# Tuning a minibinder against a helical face of glutamyl-tRNA amidotransferase

An alanine, with only a methyl group for a side chain, sits at the centre of this site on a glutamyl-tRNA amidotransferase from Pseudomonadota. Around it lies a mostly helical surface of hydrophobic and charged residues.

The target sequence, possibly a single domain of the protein: MTLLSQIQVHVKDAMKAGDKLRLSTLRMLVAAIKQKEIDTRTELSDDEAISIIEKQVQQRLESAEQYKAAGRDELFEKESQEAEILNTYLPEKMSEEEVAEMIEKIMSEIGEVTMQEMGNVMALLKNQAGSKIDMKLASQIVRDKIANQGN

The starting 90-residue minibinder: SDEREIRRLRRRIRELRRELRRYSREARELRRRMRRVRRRGEGEAARALEAFLYRLQLPAILQLVDAEVEIDELEDRIEEIRRRRRRRRR

Predicted complex (target, then binder):
């Protein structure tokens, strides 16, 4: 069962439960995924769907921050609750230690890694960890490890 | 009767599937128009037209989502009727 199919089942469940916020939130998520499928004429992989979910969560967190700053507490709470619902579909992120271990393994398999290989290392990390890895964090760790090899 | 009910549900499913095809065509046509606008330019008017076409596409896609949920619910109901019939035949 794909992630999209699972979410579609949850739309039906939310409708039957009368859970209006969850229904509205998941209905819009399915619509975003389907819009992308129409645009590309392909079925999205689970990783591609996860990327859309991440964007949807980030947009709501940004909106929530703006509403909080403006004193709009009810809108802040609504955006936060929608973000929480969507976040349940995202995989747990790898810890800094787990990322560092994966980076060390990849770099050891390549051998000597310079900044020229940075793109290759990041591509391999993306392929192995997908959406579970914080790419900004990973990028910093790789740069630090390259800098320390010269010792 | 169970048979009459199944026929009614299947008729509704066929109707919803026709609607799905229509909404899909509308969304694809709007997508093609948005791509054409983007290729012709990046000015204020082009961006405004693209935003308008995007707003028109969303209702069609939400109707797709709603229709798919309803089809799934109707199919579940048909299967429940079939399970009930099998139990009575025992």
């Amino acid at each position: 069962m794909t992630l999209l199919s699972q979410i579609q089942v949850h739309v039906k469940d939310a409708m039957k439960a009368g859970d209006k916020l969850r229904l509205s939130t998941l209905r819009m998520l399915v619509a975003a995924i389907k819009q992308k499928e129409i645009d590309t004429r392909t079925e999205l992989s689970d990783d591609e769907a996860i990327s859309i979910i991440e964007k949807q969560v980030q947009q709501r967190l940004e909106s929530a921050e703006q509403y909080k700053a403006a004193g709009r507490d009810e809108l802040f709470e609504k955006e936060s609750q929608e973000a929480e619902i969507l976040n349940t579909y995202l995989p747990e992120k790898m810890s800094e230690e787990e990322v560092a271990e994966m980076i060390e393994k990849i770099m050891s398999e390549i051998g000597e890694v310079t900044m020229q290989e940075m793109g290759n290392v990041m591509a391999l990390l993306k392929n192995q960890a997908g959406s579970k890895i914080d790419m900004k964090l990973a990028s910093q760790i790789v740069r630090d490890k390259i800098a320390n090899q010269g010792n | 009767s169970d048979e009459r009910e199944i026929r009614r549900l299947r008729r509704r499913i066929r109707e919803l599937r026709r609607e799905l095809r229509r909404y899909s065509r509308e969304a694809r046509e709007l997508r093609r128009r948005m791509r054409r606008v983007r290729r012709r330019g990046e000015g204020e008017a082009a961006r405004a037209l693209e935003a308008f076409l995007y707003r028109l596409q969303l209702p069609a896609i939400l109707q797709l989502v709603d229709a798919e949920v309803e089809i799934d619910e109707l199919e579940d109901r048909i299967e429940e009727i079939r399970r009930r019939r099998r139990r009575r035949r025992r």

Every structure and outcome here came from computation, and no affinity was measured.

At the start, the binder's second helix laid Leu58, Ile61, Leu62 and Val65 around that alanine, the target's Ala31. Acidic residues along the same helix paired with the target's Lys12, Lys16, Arg27 and Lys34, while the first helix reached the target's Ile38 and Asp39. Each candidate was made from and compared with the parent sequence, meaning the best design up to that point. All replacements were in the binder.

## Ala27→Ser + Ile61→Phe + Val65→Lys

Together, these replacements were predicted to weaken binding greatly. Ala27 had rested against the target's Ile38, Ile61 against its Ala31, Gln35 and Ile38, and Val65 against its Val30 and Ala31. The candidate had no reliable bound structure. A ring or a charge may have fitted poorly into that hydrophobic patch, but no single change could be blamed. The starting design remained the parent.

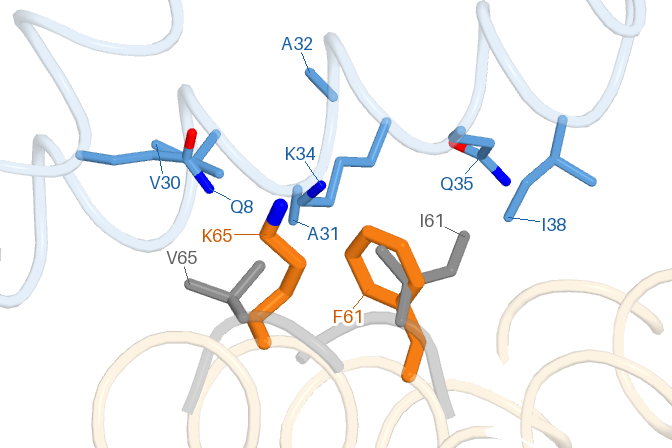
Ile61→Phe and Val65→Lys overlaid on the parent's pose, with old side chains gray, new ones orange and target residues, including Val30, Ala31 and Ile38, blue. The close-ups each come from a single predicted structure, whose polar contacts are dashed; only those that persist from model to model count as bonds in the text.

## Ala27→Phe

Computed binding went down sharply with phenylalanine at position 27. The alanine's methyl group had touched the target's Ile38, and with the ring in its place the binder could not be positioned confidently. Both residues are hydrophobic, so size was the likelier problem.

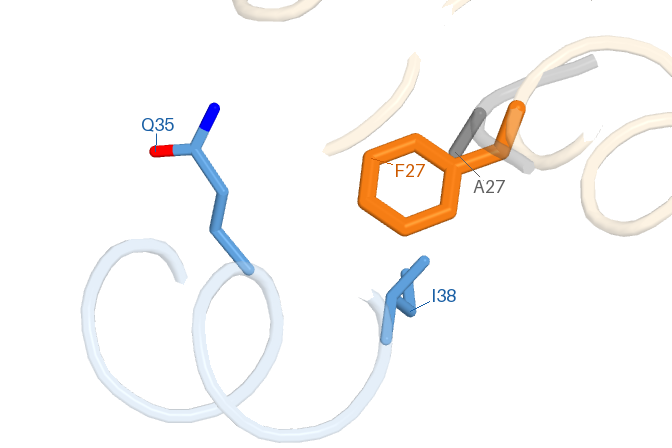
Ala27→Phe overlaid on the parent's pose, near the target's Gln35 and Ile38.

## Asp72→Ala

This replacement was predicted to be beneficial. Asp72 had lain against the target's Lys12 and formed a salt bridge with it, whereas alanine only grazed it. The lost contact did not explain the gain, although the bridge may have been dispensable because the binder's Asp76 already paired with the same lysine. This candidate became the parent sequence.

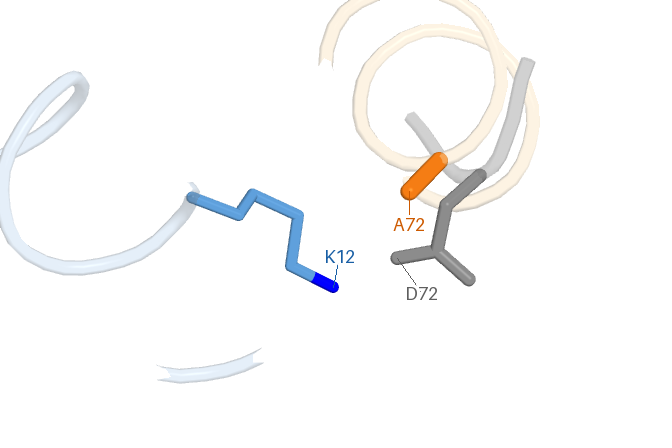
Asp72→Ala beside the target's Lys12.

## Leu58→Ala

Shortening Leu58 to alanine was predicted to be strongly deleterious. In the starting design, the leucine had leaned on the target's Met28, and without it no dependable complex emerged. A methyl group was probably too short to cover this hydrophobic surface. The parent kept Leu58.

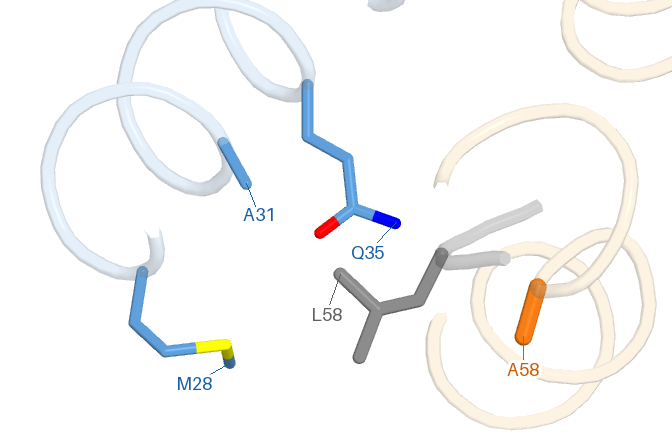
Leu58→Ala overlaid on the parent's pose, facing the target's Met28, Ala31 and Gln35.

## Asp66→Gln

With glutamine at position 66, computed binding fell steeply. Asp66 had formed a salt bridge with the target's Arg27, and the candidate's placement was uncertain. Glutamine can hydrogen-bond but is longer and uncharged, so either the extra reach or the missing charge could have mattered.

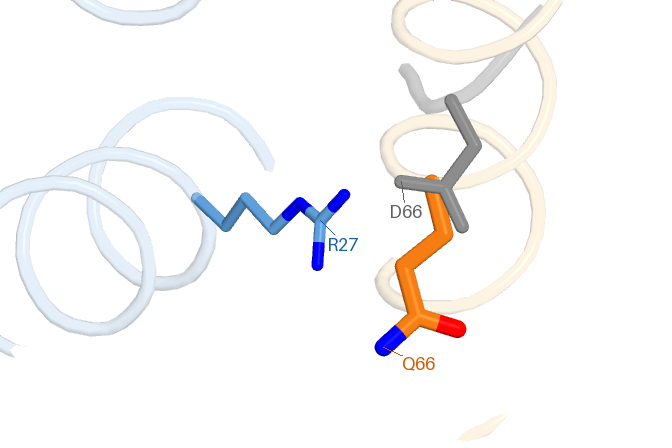
Asp66→Gln next to the target's Arg27.

## Leu58→Ile + Glu68→Trp + Glu73→Asp

The combination was predicted to weaken binding severely. Leu58 had touched the target's Met28, Glu73 had lain along its Met15 and Lys16, and Glu68 had made a hydrogen bond to its Gln8 and a salt bridge to its Lys34. No trustworthy arrangement remained. Trading a carboxylate for tryptophan was the most drastic change chemically, but its effect could not be separated from the others.

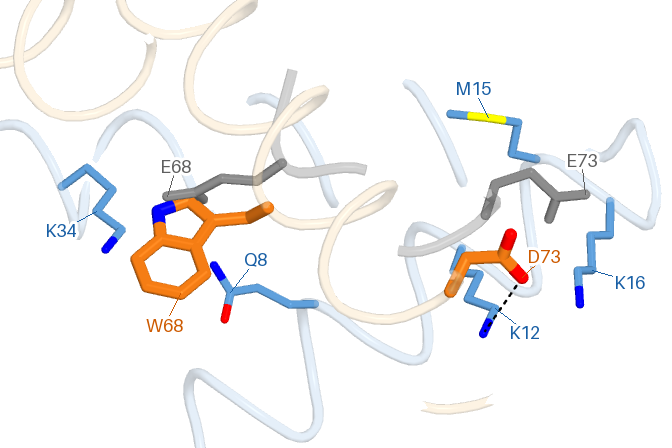
Glu68→Trp and Glu73→Asp with the target's Gln8, Met15, Lys16 and Lys34.

## Ile61→Pro

Proline at position 61 was predicted to be highly deleterious. Ile61 had spanned the target's Ala31, Gln35 and Ile38, and the candidate could not be docked with confidence. Proline offers less hydrophobic reach and lacks the backbone NH that a helix uses for hydrogen bonding, so it may have disturbed both the contact and the helix presenting it.

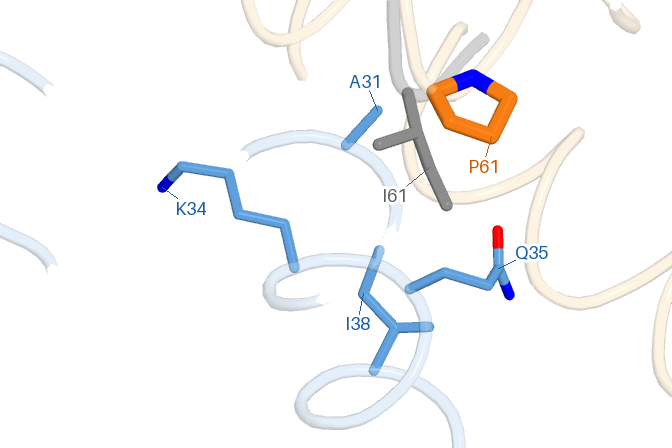
Ile61→Pro opposite the target's Ala31, Gln35 and Ile38.

## Gln57→Tyr

Computed binding dropped a long way when Gln57 became tyrosine. The glutamine had hydrogen-bonded to the target's Gln35, and the candidate had no convincing bound position. A flexible amide can both donate and accept hydrogen bonds, and tyrosine's rigid ring probably could not bring its hydroxyl to the same spot.

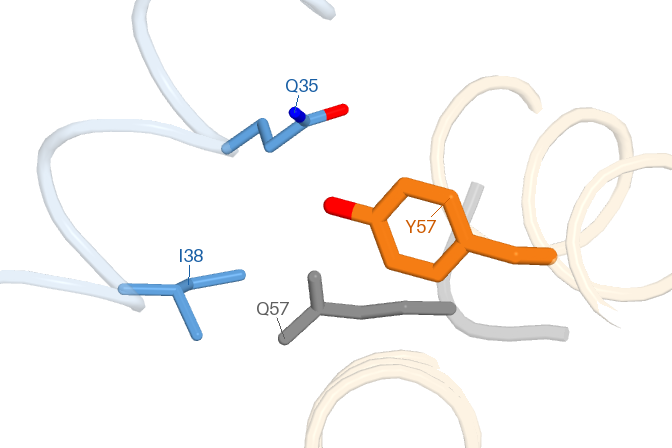
Gln57→Tyr near the target's Gln35 and Ile38.

## Asp66→Asn

This replacement was predicted to weaken binding markedly. Asparagine has almost the shape of aspartate but cannot form its salt bridge with the target's Arg27, and the complex became uncertain. Read alongside the glutamine result, this pointed to charge, rather than length, as the important property. Asp66 stayed.

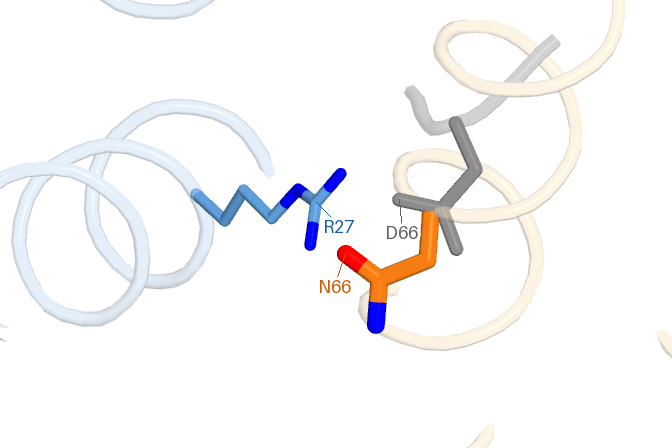
Asp66→Asn facing the target's Arg27.

## Met34→Lys

Computed binding went up with lysine at binder position 34. The methionine, on the first helix, had made no consistent contact, whereas the lysine formed a salt bridge with the target's Asp39. The binder's Gln57 also gained a hydrogen bond to Asp39, while its Tyr54 lost a hydrogen bond and packing with the target's Gln35. Giving the acid a positive partner plausibly outweighed those losses. The new parent carried Asp72→Ala + Met34→Lys.

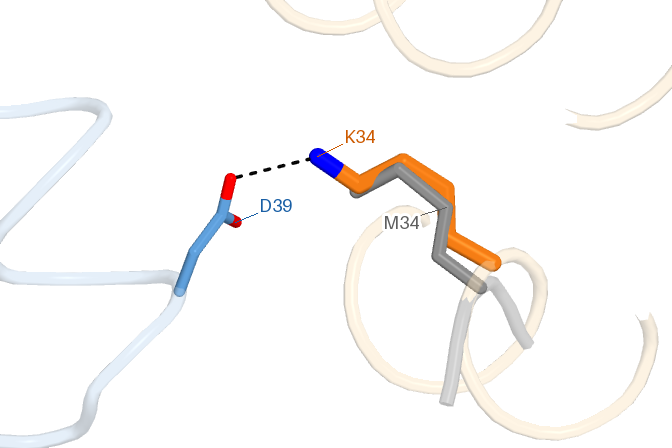
Met34→Lys beside the target's Asp39.

## Arg31→His + Asp66→Ile + Glu68→Asp

These replacements together were predicted to be very deleterious. Arg31 had lain against the target's Ile38, Asp39 and Arg41, close to the last one's like charge. Asp66 had paired with the target's Arg27, and Glu68 with its Gln8 and Lys34. No reliable complex was found. Given the earlier results, losing the charge at position 66 might have been enough, so this candidate said little about the other changes.

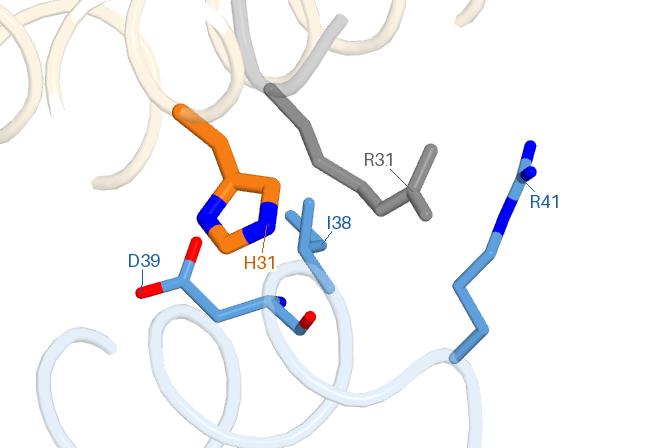
Arg31→His with the target's Ile38, Asp39 and Arg41.

## Arg28→Ala

Replacing Arg28 with alanine was predicted to be neutral. Both side chains only brushed the target's Ile38. Elsewhere, the binder's Tyr54 regained packing on the target's Gln35, while its Arg31 and Glu73 slipped away from the target's Ile38 and Lys16, respectively. Position 28 appeared peripheral, and the parent sequence was retained.

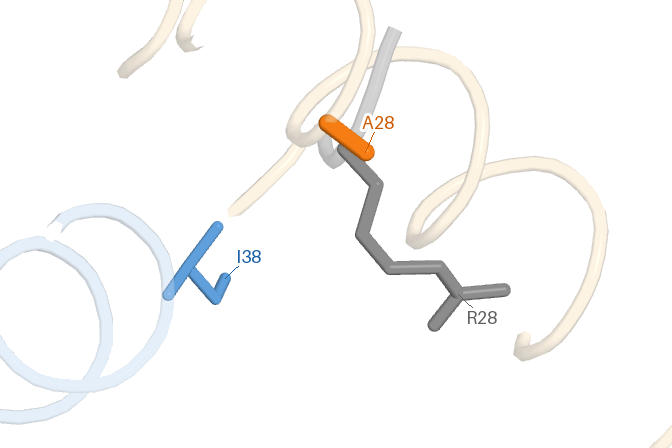
Arg28→Ala near the target's Ile38.

## Leu58→Phe

Computed binding was essentially unchanged by phenylalanine at position 58. In this parent, the leucine made only glancing contact with the target's Met28, Ala31 and Gln35. The ring settled against Met28, Ala31 and Ala32, while the binder's Arg31 lost its packing on the target's Ile38. There seemed to be room for more bulk here, but no reward for it, and the replacement was not carried forward.

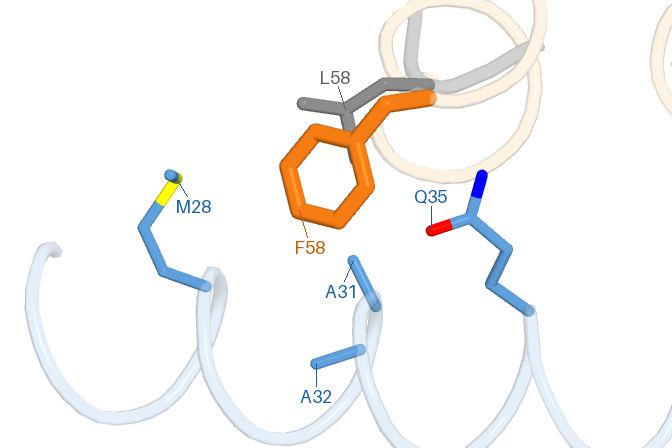
Leu58→Phe against the target's Met28, Ala31 and Ala32.

## Ala27→Tyr

Tyrosine at position 27 was predicted to weaken binding substantially. In place of the alanine's close contact with the target's Ile38, the candidate offered no credible bound structure. It fared much as phenylalanine had, suggesting that this spot was too tight for an aromatic ring, with or without a hydroxyl.

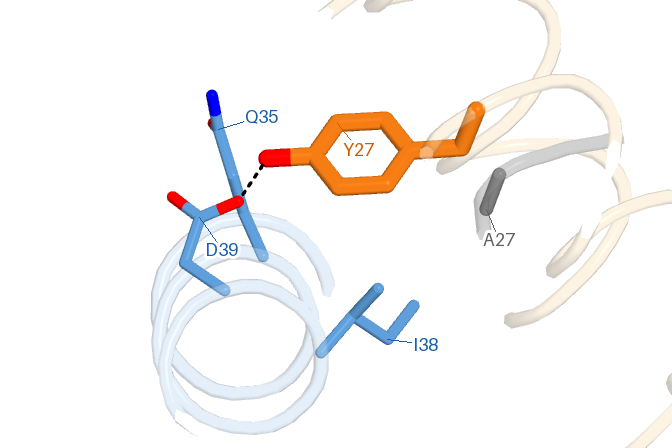
Ala27→Tyr near the target's Gln35, Ile38 and Asp39.

## Glu68→Asn

For this candidate, computed binding went far down. Glu68 had linked the target's Gln8 and Lys34 through a hydrogen bond and a salt bridge, and with asparagine the binder's position was unresolved. Being shorter and neutral, asparagine probably could not serve both partners. The earlier aspartate had come with other changes, so length and charge remained entangled.

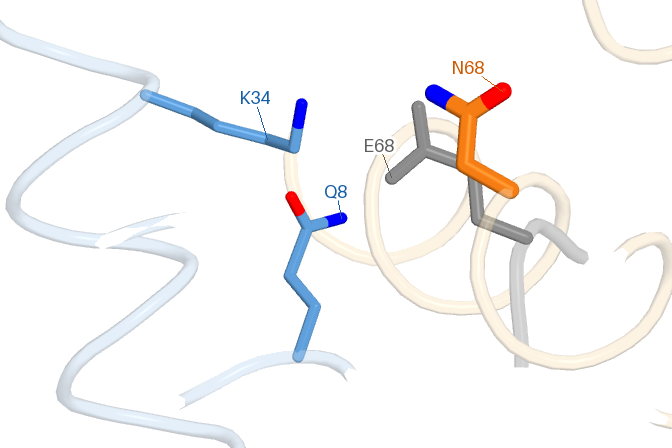
Glu68→Asn overlaid on the parent's pose, with the target's Gln8 and Lys34.

## Arg31→Tyr

This replacement was predicted to be strongly deleterious. Arg31 had stretched across the target's Ile38, Asp39 and Arg41, whereas tyrosine touched only Asp39 and hydrogen-bonded to its backbone. The binder's Tyr54 traded a backbone hydrogen bond with the target's Gln35 for another hydrogen bond and packing, and its Val65 lost contact with the target's Lys34.

Neither position 31 nor the binder's Arg35 now held a positive charge close to the target's Arg41, yet that apparent relief brought no net benefit. Arginine's broad reach, or its charge near Asp39, may have mattered more, although the contacts did not fully explain so large a drop.

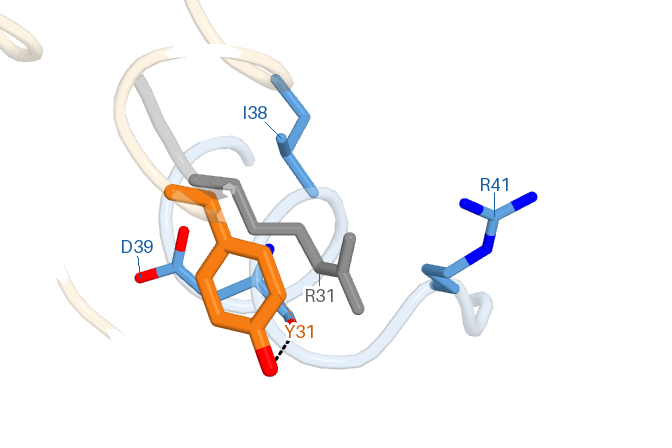
Arg31→Tyr with the target's Ile38, Asp39 and Arg41.

## Leu62→Tyr

Computed binding declined heavily with tyrosine at position 62. Leu62 had nestled against the target's Arg27, Met28 and Ala31, and the candidate could not be placed reliably. A longer, flat ring with a polar tip probably suited this space poorly. The parent kept Leu62.

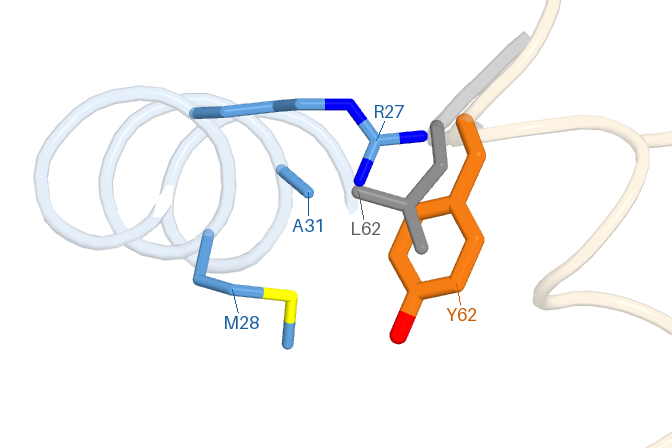
Leu62→Tyr overlaid on the parent's pose, facing the target's Arg27, Met28 and Ala31.

## Arg22→Gly + Tyr54→His + Glu73→Ala

Together, these replacements were predicted to strengthen binding. Position 22 had no lasting target contact before or after. His54 kept the tyrosine's backbone hydrogen bond with the target's Gln35 and added another hydrogen bond and packing, and the binder's Gln57 also settled against Gln35. Glu73 had lain on the target's Met15 and Lys16, whereas alanine merely skimmed them and Lys12.

The binder's Arg31 and Val65 lost packing on the target's Ile38 and Lys34, respectively. A closer fit around Gln35 was a plausible source of the gain, but no replacement was tested alone. All three were carried forward.

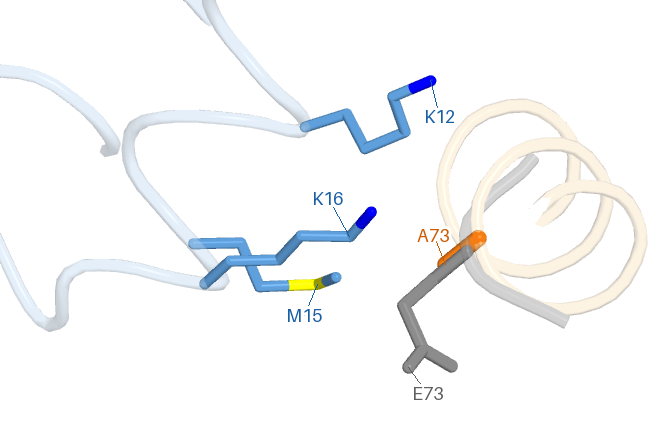
Glu73→Ala beside the target's Lys12, Met15 and Lys16.

## The resulting design

The best design overall carried Arg22→Gly + Met34→Lys + Tyr54→His + Asp72→Ala + Glu73→Ala. Its computed binding was far above that of the starting design, and its interface was predicted with confidence.

Its sequence: SDEREIRRLRRRIRELRRELRGYSREARELRRRKRRVRRRGEGEAARALEAFLHRLQLPAILQLVDAEVEIAALEDRIEEIRRRRRRRRR

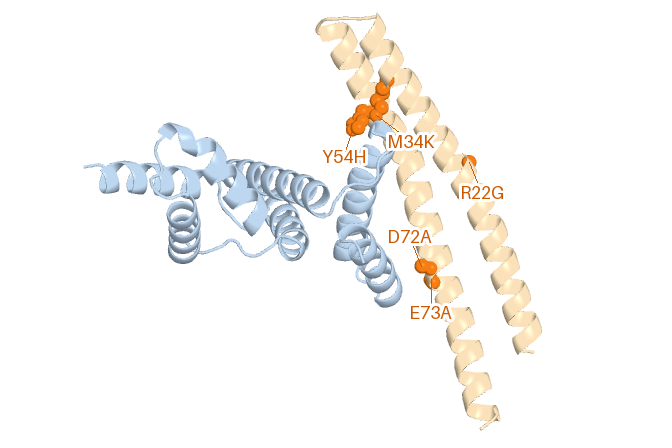
The whole final complex, with the target pale blue, the binder pale orange and the side chains that differ from the start as orange spheres.

## What this target wants from a binder

At the centre, the predictions favored aliphatic side chains at binder positions 61, 62 and 65, around the target's Ala31, although Val65 was never changed alone. Position 58 accepted leucine or phenylalanine near the target's Met28, while position 27 did best as a small residue against its Ile38.

Around that core, they favored aspartate at binder position 66 for the target's Arg27 and glutamate at 68 for its Gln8 and Lys34. On the other flank, they favored arginine at binder position 31, lysine at 34 for the target's Asp39, and glutamine at 57 for its Gln35. Histidine at 54 also engaged Gln35, but was supported only as part of a combination. Not every acid appeared necessary: positions 72 and 73 ended as alanines, with the binder's Asp76 pairing with the target's Lys12 and Lys16.

The predictions argued against aromatic rings at binder positions 27, 31, 57 and 62, alanine at 58, proline at 61, and neutral amides in place of the acids at 66 and 68.